Client: What are we binding, and with what?

Consultant: The target is a DUF4262 domain-containing protein from Actinoplanes; the sequence may be a single domain of it. The binder is a minibinder of 76 residues.

Target sequence: MDLDEFFEEQSRLIGRYGWTVVHVEPTEDDPPGAVPFGYTVGLTEMGLAEVAIAGVPLDVTGSLLNEMAGRIAWDGVRLEHGQRVTGLVSDHDLLVVAGDPTDEIFPGSAMYRYGEDRVRLCQLVWPDPSGRFPWQDGYAVAQWPQPSIGVAAVRAGRRCAAFRGFPRGRSARGAGG

Starting binder sequence: MERSVIEFDDWEEILEYLLALGFRRARESQVIFVDDDGVVYRMRVRILSDDSVEVRFIYEKGDFKEERIQELRIKR

This is the structural model for those sequences.
């Protein structure tokens, strides 16, 4: 596969369903603290934020992102910062954090396709078994910590902030294909 | 196993290529993409030298597995 084949296959899925899912998984050669994450690509084309999940096994991540993206793209659901999402996980609600990408959670394929200025991000944050979230005292870290993106509310009135982990190039945000 | 070489003018172009494949930077990590036929596209980057990286593509469906390698390197 080359870049064109990868891009075209993503384009086909976005055209057919409204989105596709990309996963980034650390290997044994990554620095300590790297966590797996996944994100949608395609919701930006509809003027909507992409959805991300981090610190969760990839099969679970994929299932949750596909379900949430379907609610957004097909059923008209919209996510807002601080919202609780019900019915994705049997025992707990997930929490929506709207904000900027970080080095730990970076939607590279979406930013390449649409440009960083168009890409907004919402993270679905998973609670621990006791219902605590990562910023709460006593949060129980599972197999991986759960990093979060930057909080958009602190940056109200600004559009797209800095693009993190970007190449030093001026045109790193290609229009795609 | 197929192996090919792609040459670029500078490191920034290599990073743009990797970004488009979904890598957040030139690190030894995996990017995974699953299509609607159940084909798993697994991509892994490895740094070879100051001016080259390797991307390994692994295509999986059921018991089938195929690999292909691209070396991305800077022109001299």

Client: How does the starting design sit?

Consultant: Its first helix lies against L3, F6, F106 and G108 of the target, with A20 of the binder between target residues L3 and Y112. Binder residues Q30 and I32 pair backbone to backbone with target strand residues E25 and H23. Next to them, binder F33 rests among target residues F6, E9, Q10, L13 and T20, and binder D36 forms salt bridges with target R12 and R16. Further along the sheet, binder Y41, F57 and Y59 meet target M1. The loop before strand 2 carries R24, near target F37 and D103, and E28, close to the acidic target residue D29.

Client: How firm is all this?

Consultant: Both the structures and the verdicts on binding are computed, not measured. Whether any of these designs really binds is unknown.

Client: The first step is A20G, in helix 1. Is the binding of the binder to the target lower or higher after this change?

Consultant: Higher, by prediction, so G20 joins the baseline. A20 touches target L3 and Y112, while G20 has only a slight contact with Y112. The whole pose shifts: binder F33 gains target V22, F57 gains L3, and Y41 moves from M1 to F6. Binder Y17 and L19 lose their contacts with L3 and G108. Perhaps the smaller residue lets the helix settle differently.

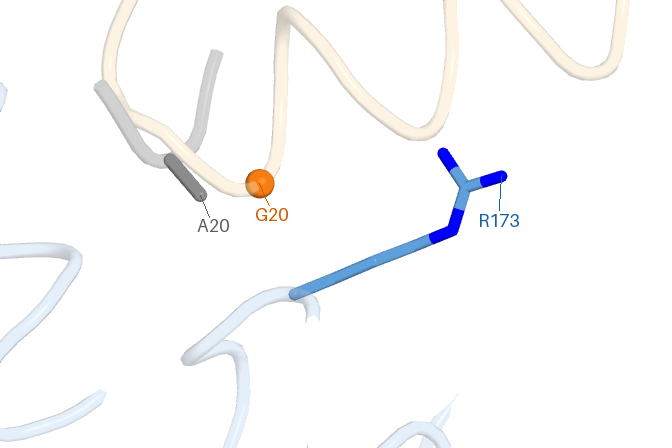
A20G in close-up, with target R173 drawn: old side chain gray, new one orange, target residues blue. Each close-up shows one of several predicted models, with close polar atoms joined by dashes; the text counts only contacts that most of the models share.

Client: The next step pairs E16Q, in helix 1, with Y41W, in strand 3. Does the binder bind the target better with them?

Consultant: No, about the same in the prediction, so the baseline stays as it is. E16 only grazes target P167 and R170, and Q16 has no steady contact. Y41 lies against target F6 and E9; W41 keeps both and adds E5. Against that, binder Y59 loses a side-chain hydrogen bond to the backbone of target D2. Tryptophan is also a large aromatic, which probably explains why it can occupy the same place.

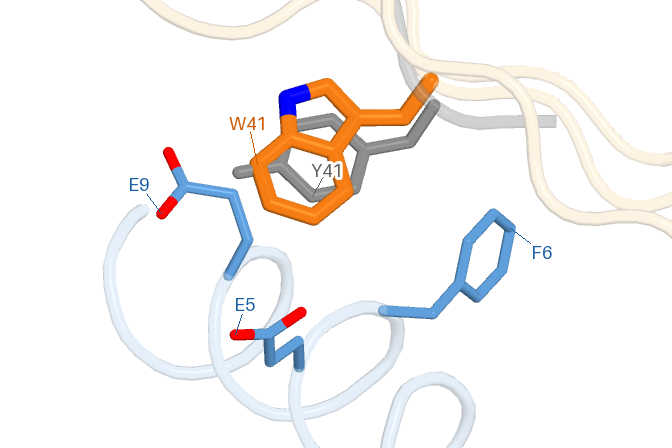
Y41W in close-up, with target E5, F6 and E9.

Client: Now Y17Q in helix 1 together with M43Q in strand 3. Is this variant worth pursuing for binding?

Consultant: No, it is predicted to bind far worse, and neither change is kept. Y17 makes a light contact with target L3, and Q17 makes a fuller one. M43 rests on target F6, and so does Q43. Elsewhere, binder F33 loses target V22, and Y59 loses its hydrogen bond to the backbone of D2. Polar glutamines are probably a poorer match for greasy neighbors such as L3 and F6, but the two changes can't be separated, and the contacts alone don't account for so large a drop.

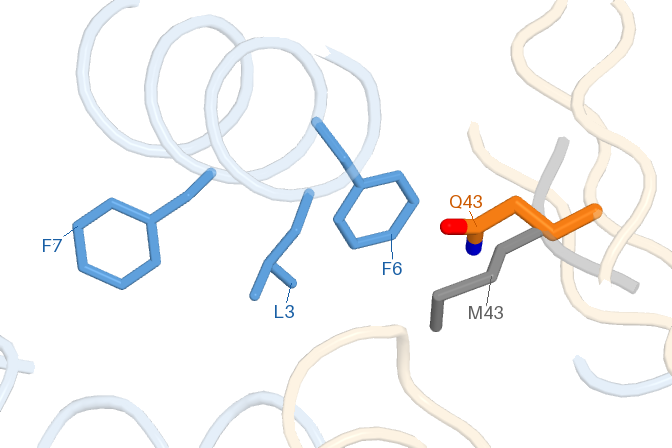
M43Q in close-up, with target L3, F6 and F7.

Client: The next step is in the loop before strand 2: R24A and E28L. Should this variant be considered a downgrade from the baseline?

Consultant: No, an upgrade, according to the prediction, so A24 and L28 are carried forward. R24 sits against target D103 and F106; A24 rests on F37 instead. The backbone of E28 hydrogen-bonds to target T27. With L28, the backbone bond goes to D30, and the side chain covers D29 and F166. The pose shifts again, and the helix gains contacts with target P167, F163 and Y112, while binder F33 loses V22 and Y41 loses F6. Removing a negative charge from beside target D29 may help, though the step doesn't show which change matters.

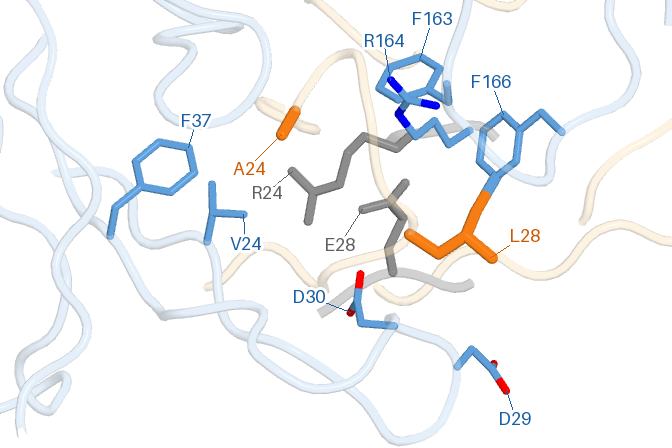
E28L and R24A in close-up, with target V24, D29, D30, F37, F163, R164 and F166.

Client: Next come F33A, in strand 2, and D36G, in the loop just after it. Is binding lower or higher?

Consultant: Lower, and by a wide margin in the prediction; the baseline is unchanged. F33 lies against target F6, E9, Q10, L13 and T20, whereas A33 reaches only F6. D36 holds salt bridges with target R12 and R16 and a hydrogen bond to target Y17; G36 has just a faint contact with L13. Binder D35 picks up a salt bridge with R12, which evidently doesn't make up the difference. The likely reason is the joint loss of a large aromatic and a charge partner, with no way to divide the blame.

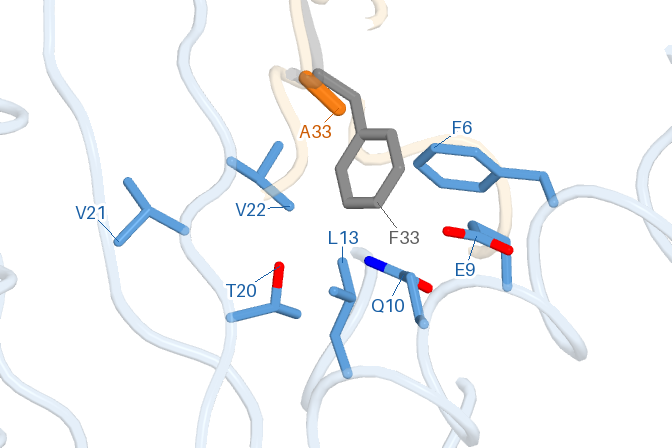
F33A in close-up, with target F6, E9, Q10, L13, T20, V21 and V22.

Client: Back to the loop, with L28E and S29I. Does the binder bind better with these?

Consultant: No, much worse, by prediction, and L28 and S29 stay. L28 covers target D29 and F166 and has a backbone hydrogen bond to D30; E28 rests on V24 and loses that bond. S29 touches target E25 and hydrogen-bonds to D30 through both backbone and side chain, while I29 only brushes T27, D29 and D30. The pose shifts, and binder E16 and Y17 lose their contacts with target Y112 and L3. Bringing a negative charge back to this acidic stretch is a plausible cause, but S29I may contribute.

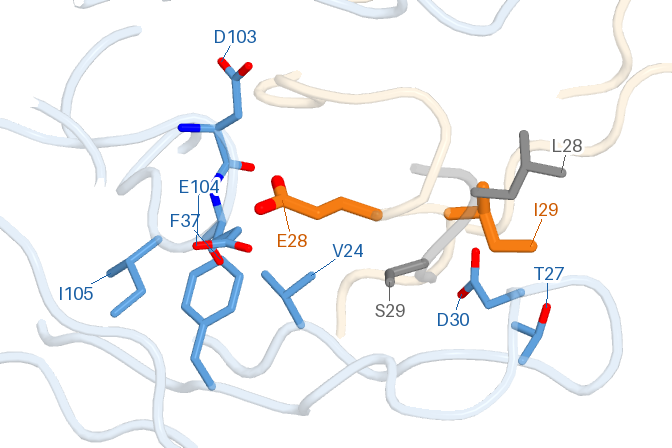
L28E and S29I in close-up, with target V24, T27, D30, F37, D103, E104 and I105.

Client: A single change this time: L18F in helix 1. Is it worth pursuing for binding?

Consultant: No, the prediction has it binding worse, and L18 stays. L18 touches target F163 and F166, and F18 keeps only F166. Binder Y41 gains target F6 and E9, but binder Y17 loses its hydrogen bond to the backbone of L3, and the backbone of G22 loses its bond to Y39. The bulkier ring may disturb how the helix sits.

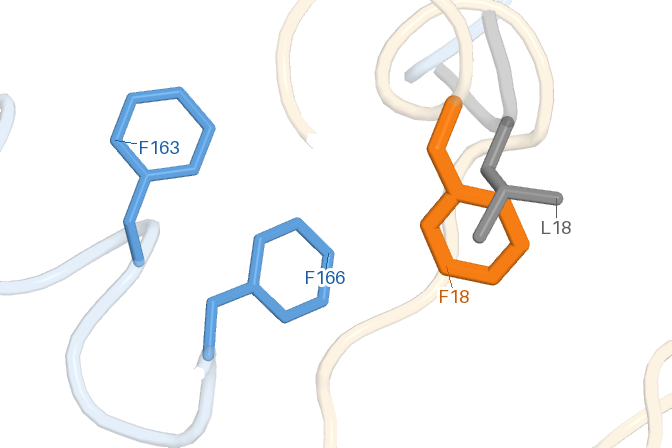
L18F in close-up, with target F163 and F166.

Client: The next step combines S29R, in the loop, with F57W, in strand 4. Is it a downgrade from the baseline?

Consultant: No, another upgrade in the prediction, and the baseline now carries R29 and W57. S29 touches target E25 and bonds to D30 through backbone and side chain. R29 keeps the backbone bond and lies against D30. F57 meets only target M1, while W57 covers M1, D2 and F6. Binder R25 and A26 also gain backbone pairing with D103, though the helix gives up contacts with P167, F166 and F6. Tryptophan's larger aromatic surface and arginine's positive charge beside D30 both look favorable, but this step can't credit either one.

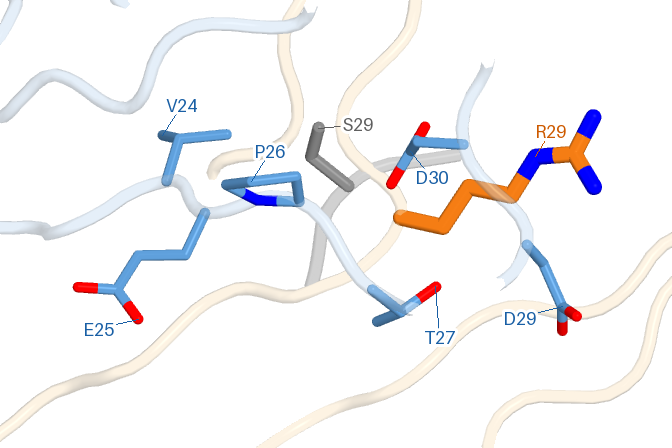
S29R in close-up, with target V24, E25, P26, T27, D29 and D30.

Client: Next, F23I, at the end of the first helix, with R29K in the loop. Lower or higher?

Consultant: Far lower, as modelled, so F23 and R29 remain. F23 grazes target F106 and G108, and I23 grazes only F106. K29 loses the backbone hydrogen bond to D30 and has just light contacts with E25, T27 and D30. Backbone bonds from binder L19 and G20 to target S109, and from G22 to Y39, go too. Lysine keeps the positive charge, so charge alone can't explain the result; the lost hydrogen bonds probably matter, whichever change causes them.

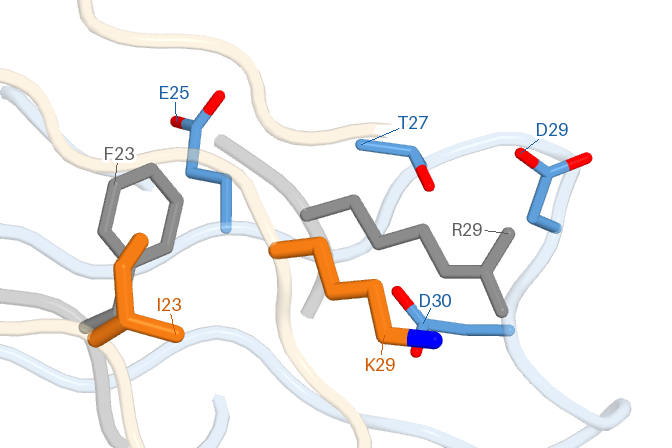
R29K and F23I in close-up, with target E25, T27, D29 and D30.

Client: Now G22S, in the loop after helix 1, and F33R, in strand 2. Does the binder bind better?

Consultant: No, much worse by prediction, and both are dropped. In the baseline, the backbone of G22 hydrogen-bonds to target Y39 and S109, and F33 rests against F6, Q10, L13 and T20. The model of the variant is too uncertain to read contacts for S22 or R33. A charged arginine is likely a poor match for F6 and L13, but G22S may also do harm.

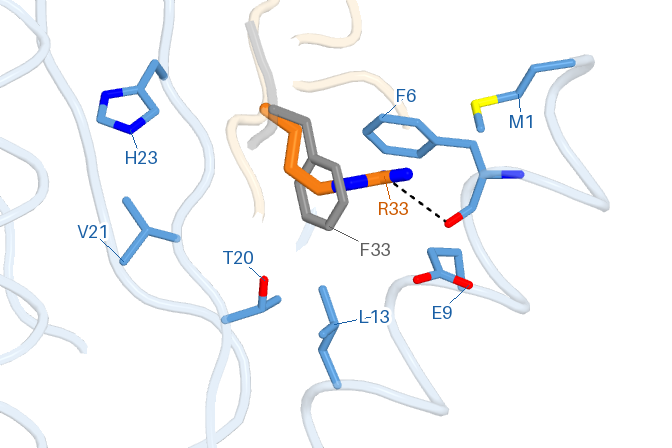
F33R in close-up, with target M1, F6, E9, L13, T20, V21 and H23.

Client: E16N, on its own, in helix 1. Is it worth pursuing for binding?

Consultant: Not for binding; the prediction is essentially unchanged, and E16 stays. E16 lies against target Y112, and N16 does the same. Apparently neither the negative charge nor the extra length matters much here.

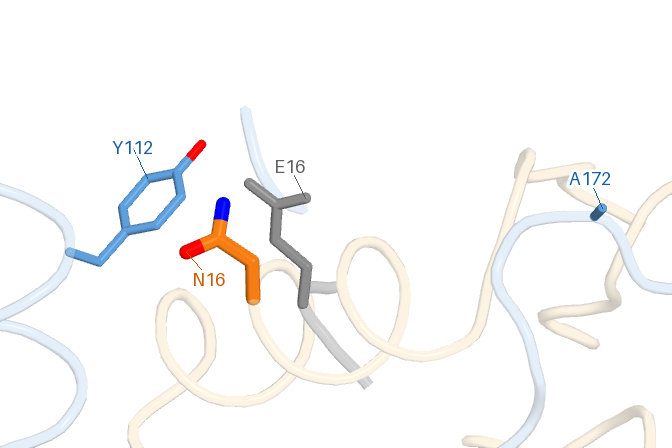
E16N in close-up, with target Y112 and A172.

Client: The next step is D35W, in strand 2, with W57F, in strand 4. A downgrade?

Consultant: Yes, a large one in the prediction; the baseline keeps D35 and W57. D35 sits near target E9, a like charge, and W35 covers E9 instead. W57 touches M1, D2 and F6, while F57 only grazes D2. The backbone bond from R29 to D30 also disappears. Gains elsewhere, including a salt bridge between binder R68 and target E5, don't compensate. The smaller ring at 57 may be to blame, but D35W clouds the picture.

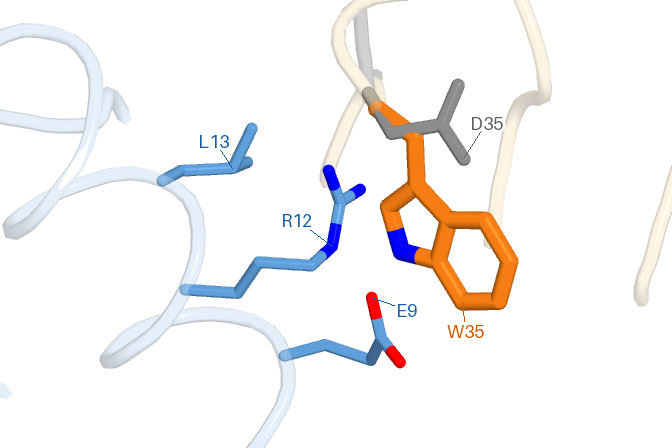
D35W in close-up, with target E9, R12 and L13.

Client: Q70H, in the last strand. Is binding lower or higher?

Consultant: Lower, by prediction, so Q70 stays. Q70 lightly touches target M1 and D2; H70 makes a fuller contact with D2, and binder W57 even gains a hydrogen bond to the backbone of M1. The visible loss is the backbone pairing of R25 with D103, in another part of the interface. These contacts don't clearly explain the result.

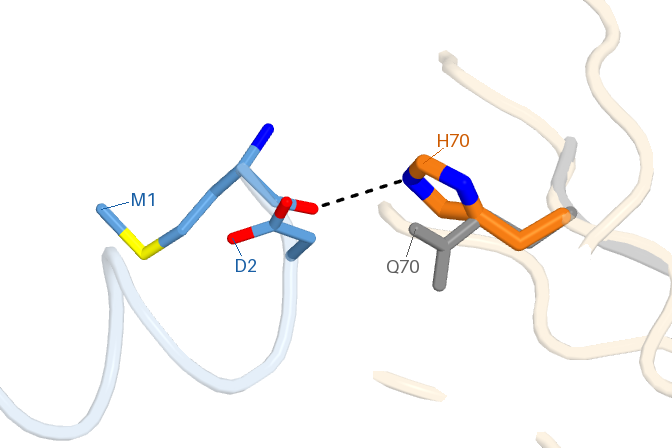
Q70H in close-up, with target M1 and D2.

Client: W57F alone, then. Does the binder bind the target better with it?

Consultant: No, far worse in the prediction, and W57 stays. W57 covers target M1, D2 and F6, but F57 keeps only M1. The R25 pairing with D103 is lost as well. With no second change to share the blame, this points to tryptophan itself, probably through its larger aromatic surface.

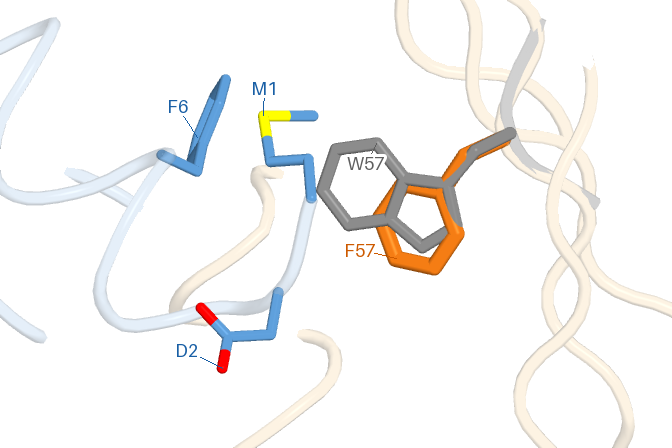
W57F in close-up, with target M1, D2 and F6.

Client: Next, E16A in helix 1 with R29M in the loop. Is this variant worth pursuing for binding?

Consultant: No, it is predicted to bind worse, and the baseline holds. A16 barely meets target Y112. M29 spreads over target V24, E25, P26 and D30, yet the backbone bond to D30 is gone, as are those from G22 to Y39 and from R25 to D103. The lost hydrogen bonds may outweigh the added greasy contact, though the two changes remain entangled.

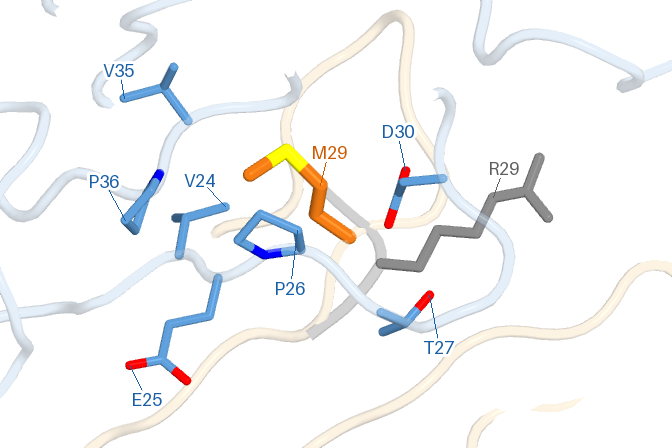
R29M in close-up, with target V24, E25, P26, T27, D30, V35 and P36.

Client: I32R, in strand 2, and R44E, in strand 3. A downgrade from the baseline?

Consultant: Yes, a large one by prediction, and neither is kept. I32 pairs through its backbone with target H23 while its side chain covers E25 and L58. R32 keeps the pairing but loses both side-chain contacts. R44 touches target T27 and forms a salt bridge with E28; E44 has no steady contact. Swapping a positive charge for a negative one near E28 is an obvious suspect, but I32R could matter as much.

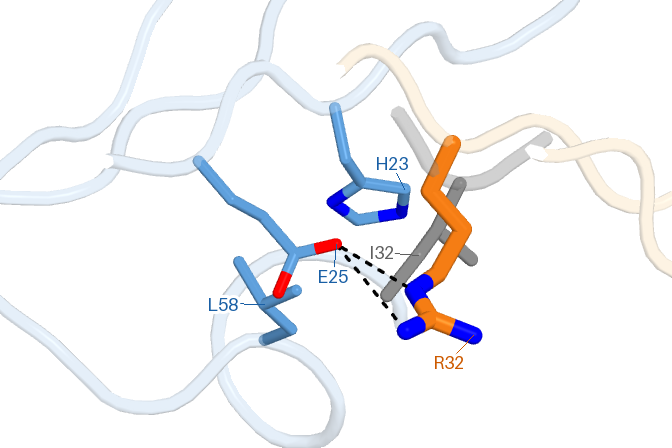
I32R in close-up, with target H23, E25 and L58.

Client: And E16D, in helix 1, with Y59W, in strand 4. Lower or higher?

Consultant: Far lower in the prediction, so E16 and Y59 stay. D16 loses target Y112. Y59 touches M1 and hydrogen-bonds to its backbone through the side chain; W59 keeps the touch but not the bond. The pose shifts, and binder Y17 loses L3. Losing the tyrosine's hydroxyl is a likely factor, though E16D is not ruled out.

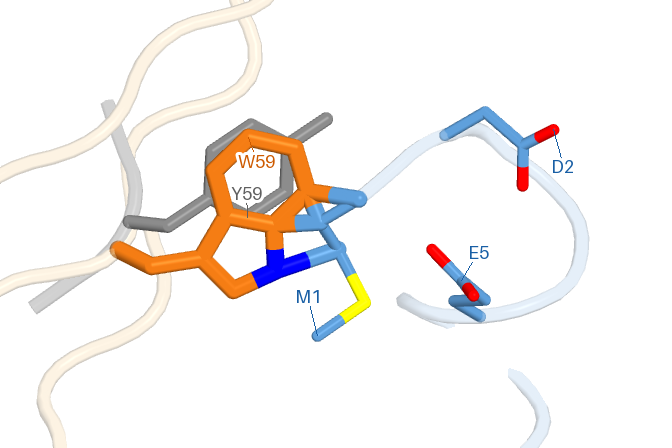
Y59W in close-up, with target M1, D2 and E5.

Client: So which design is the overall best?

Consultant: The baseline as it now stands: the starting design with A20G, R24A, E28L, S29R and F57W. It is predicted to bind far better than the start, with a confidently modelled interface.

Final binder sequence: MERSVIEFDDWEEILEYLLGLGFARARLRQVIFVDDDGVVYRMRVRILSDDSVEVRWIYEKGDFKEERIQELRIKR

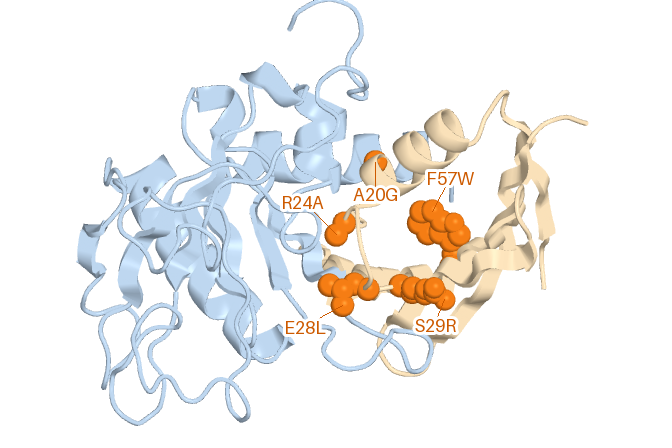
The whole final complex, target pale blue and binder pale orange, with the side chains that differ from the start shown as orange spheres.

Client: What does this target want from a binder?

Consultant: The predictions favor a large aromatic at each end of the patch around target F6. At 57, tryptophan is the best-supported choice, since going back to phenylalanine alone costs a great deal. At 33, phenylalanine fits between F6 and L13; alanine and arginine both appear in steps that fail badly, though never alone. Position 41 seems to accept tyrosine or tryptophan.

Around that patch, the predictions favor keeping D36 opposite target R12 and R16, I32 over L58, M43 on F6, and Y59 for its bond to the M1 backbone. Each is supported only by paired changes, so the individual weights stay open.

Client: And the loop and the helix?

Consultant: The target's E28, D29, D30 and D103 make an acidic stretch. The predictions favor leucine over glutamate at 28, and arginine at 29 with its backbone bond to D30 intact; isoleucine, lysine and methionine there all come in losing pairs. R44, facing target E28, is best left positive. In the helix, glycine at 20 is favored over alanine, and leucine at 18 over phenylalanine. Position 16 is forgiving, as asparagine does as well as glutamate. Q70 is better left alone, for reasons the contacts don't show.

What to avoid, then, is added negative charge facing the acidic stretch, polar or shrunken side chains around F6 and L13, and changes that cost the loop its backbone hydrogen bonds.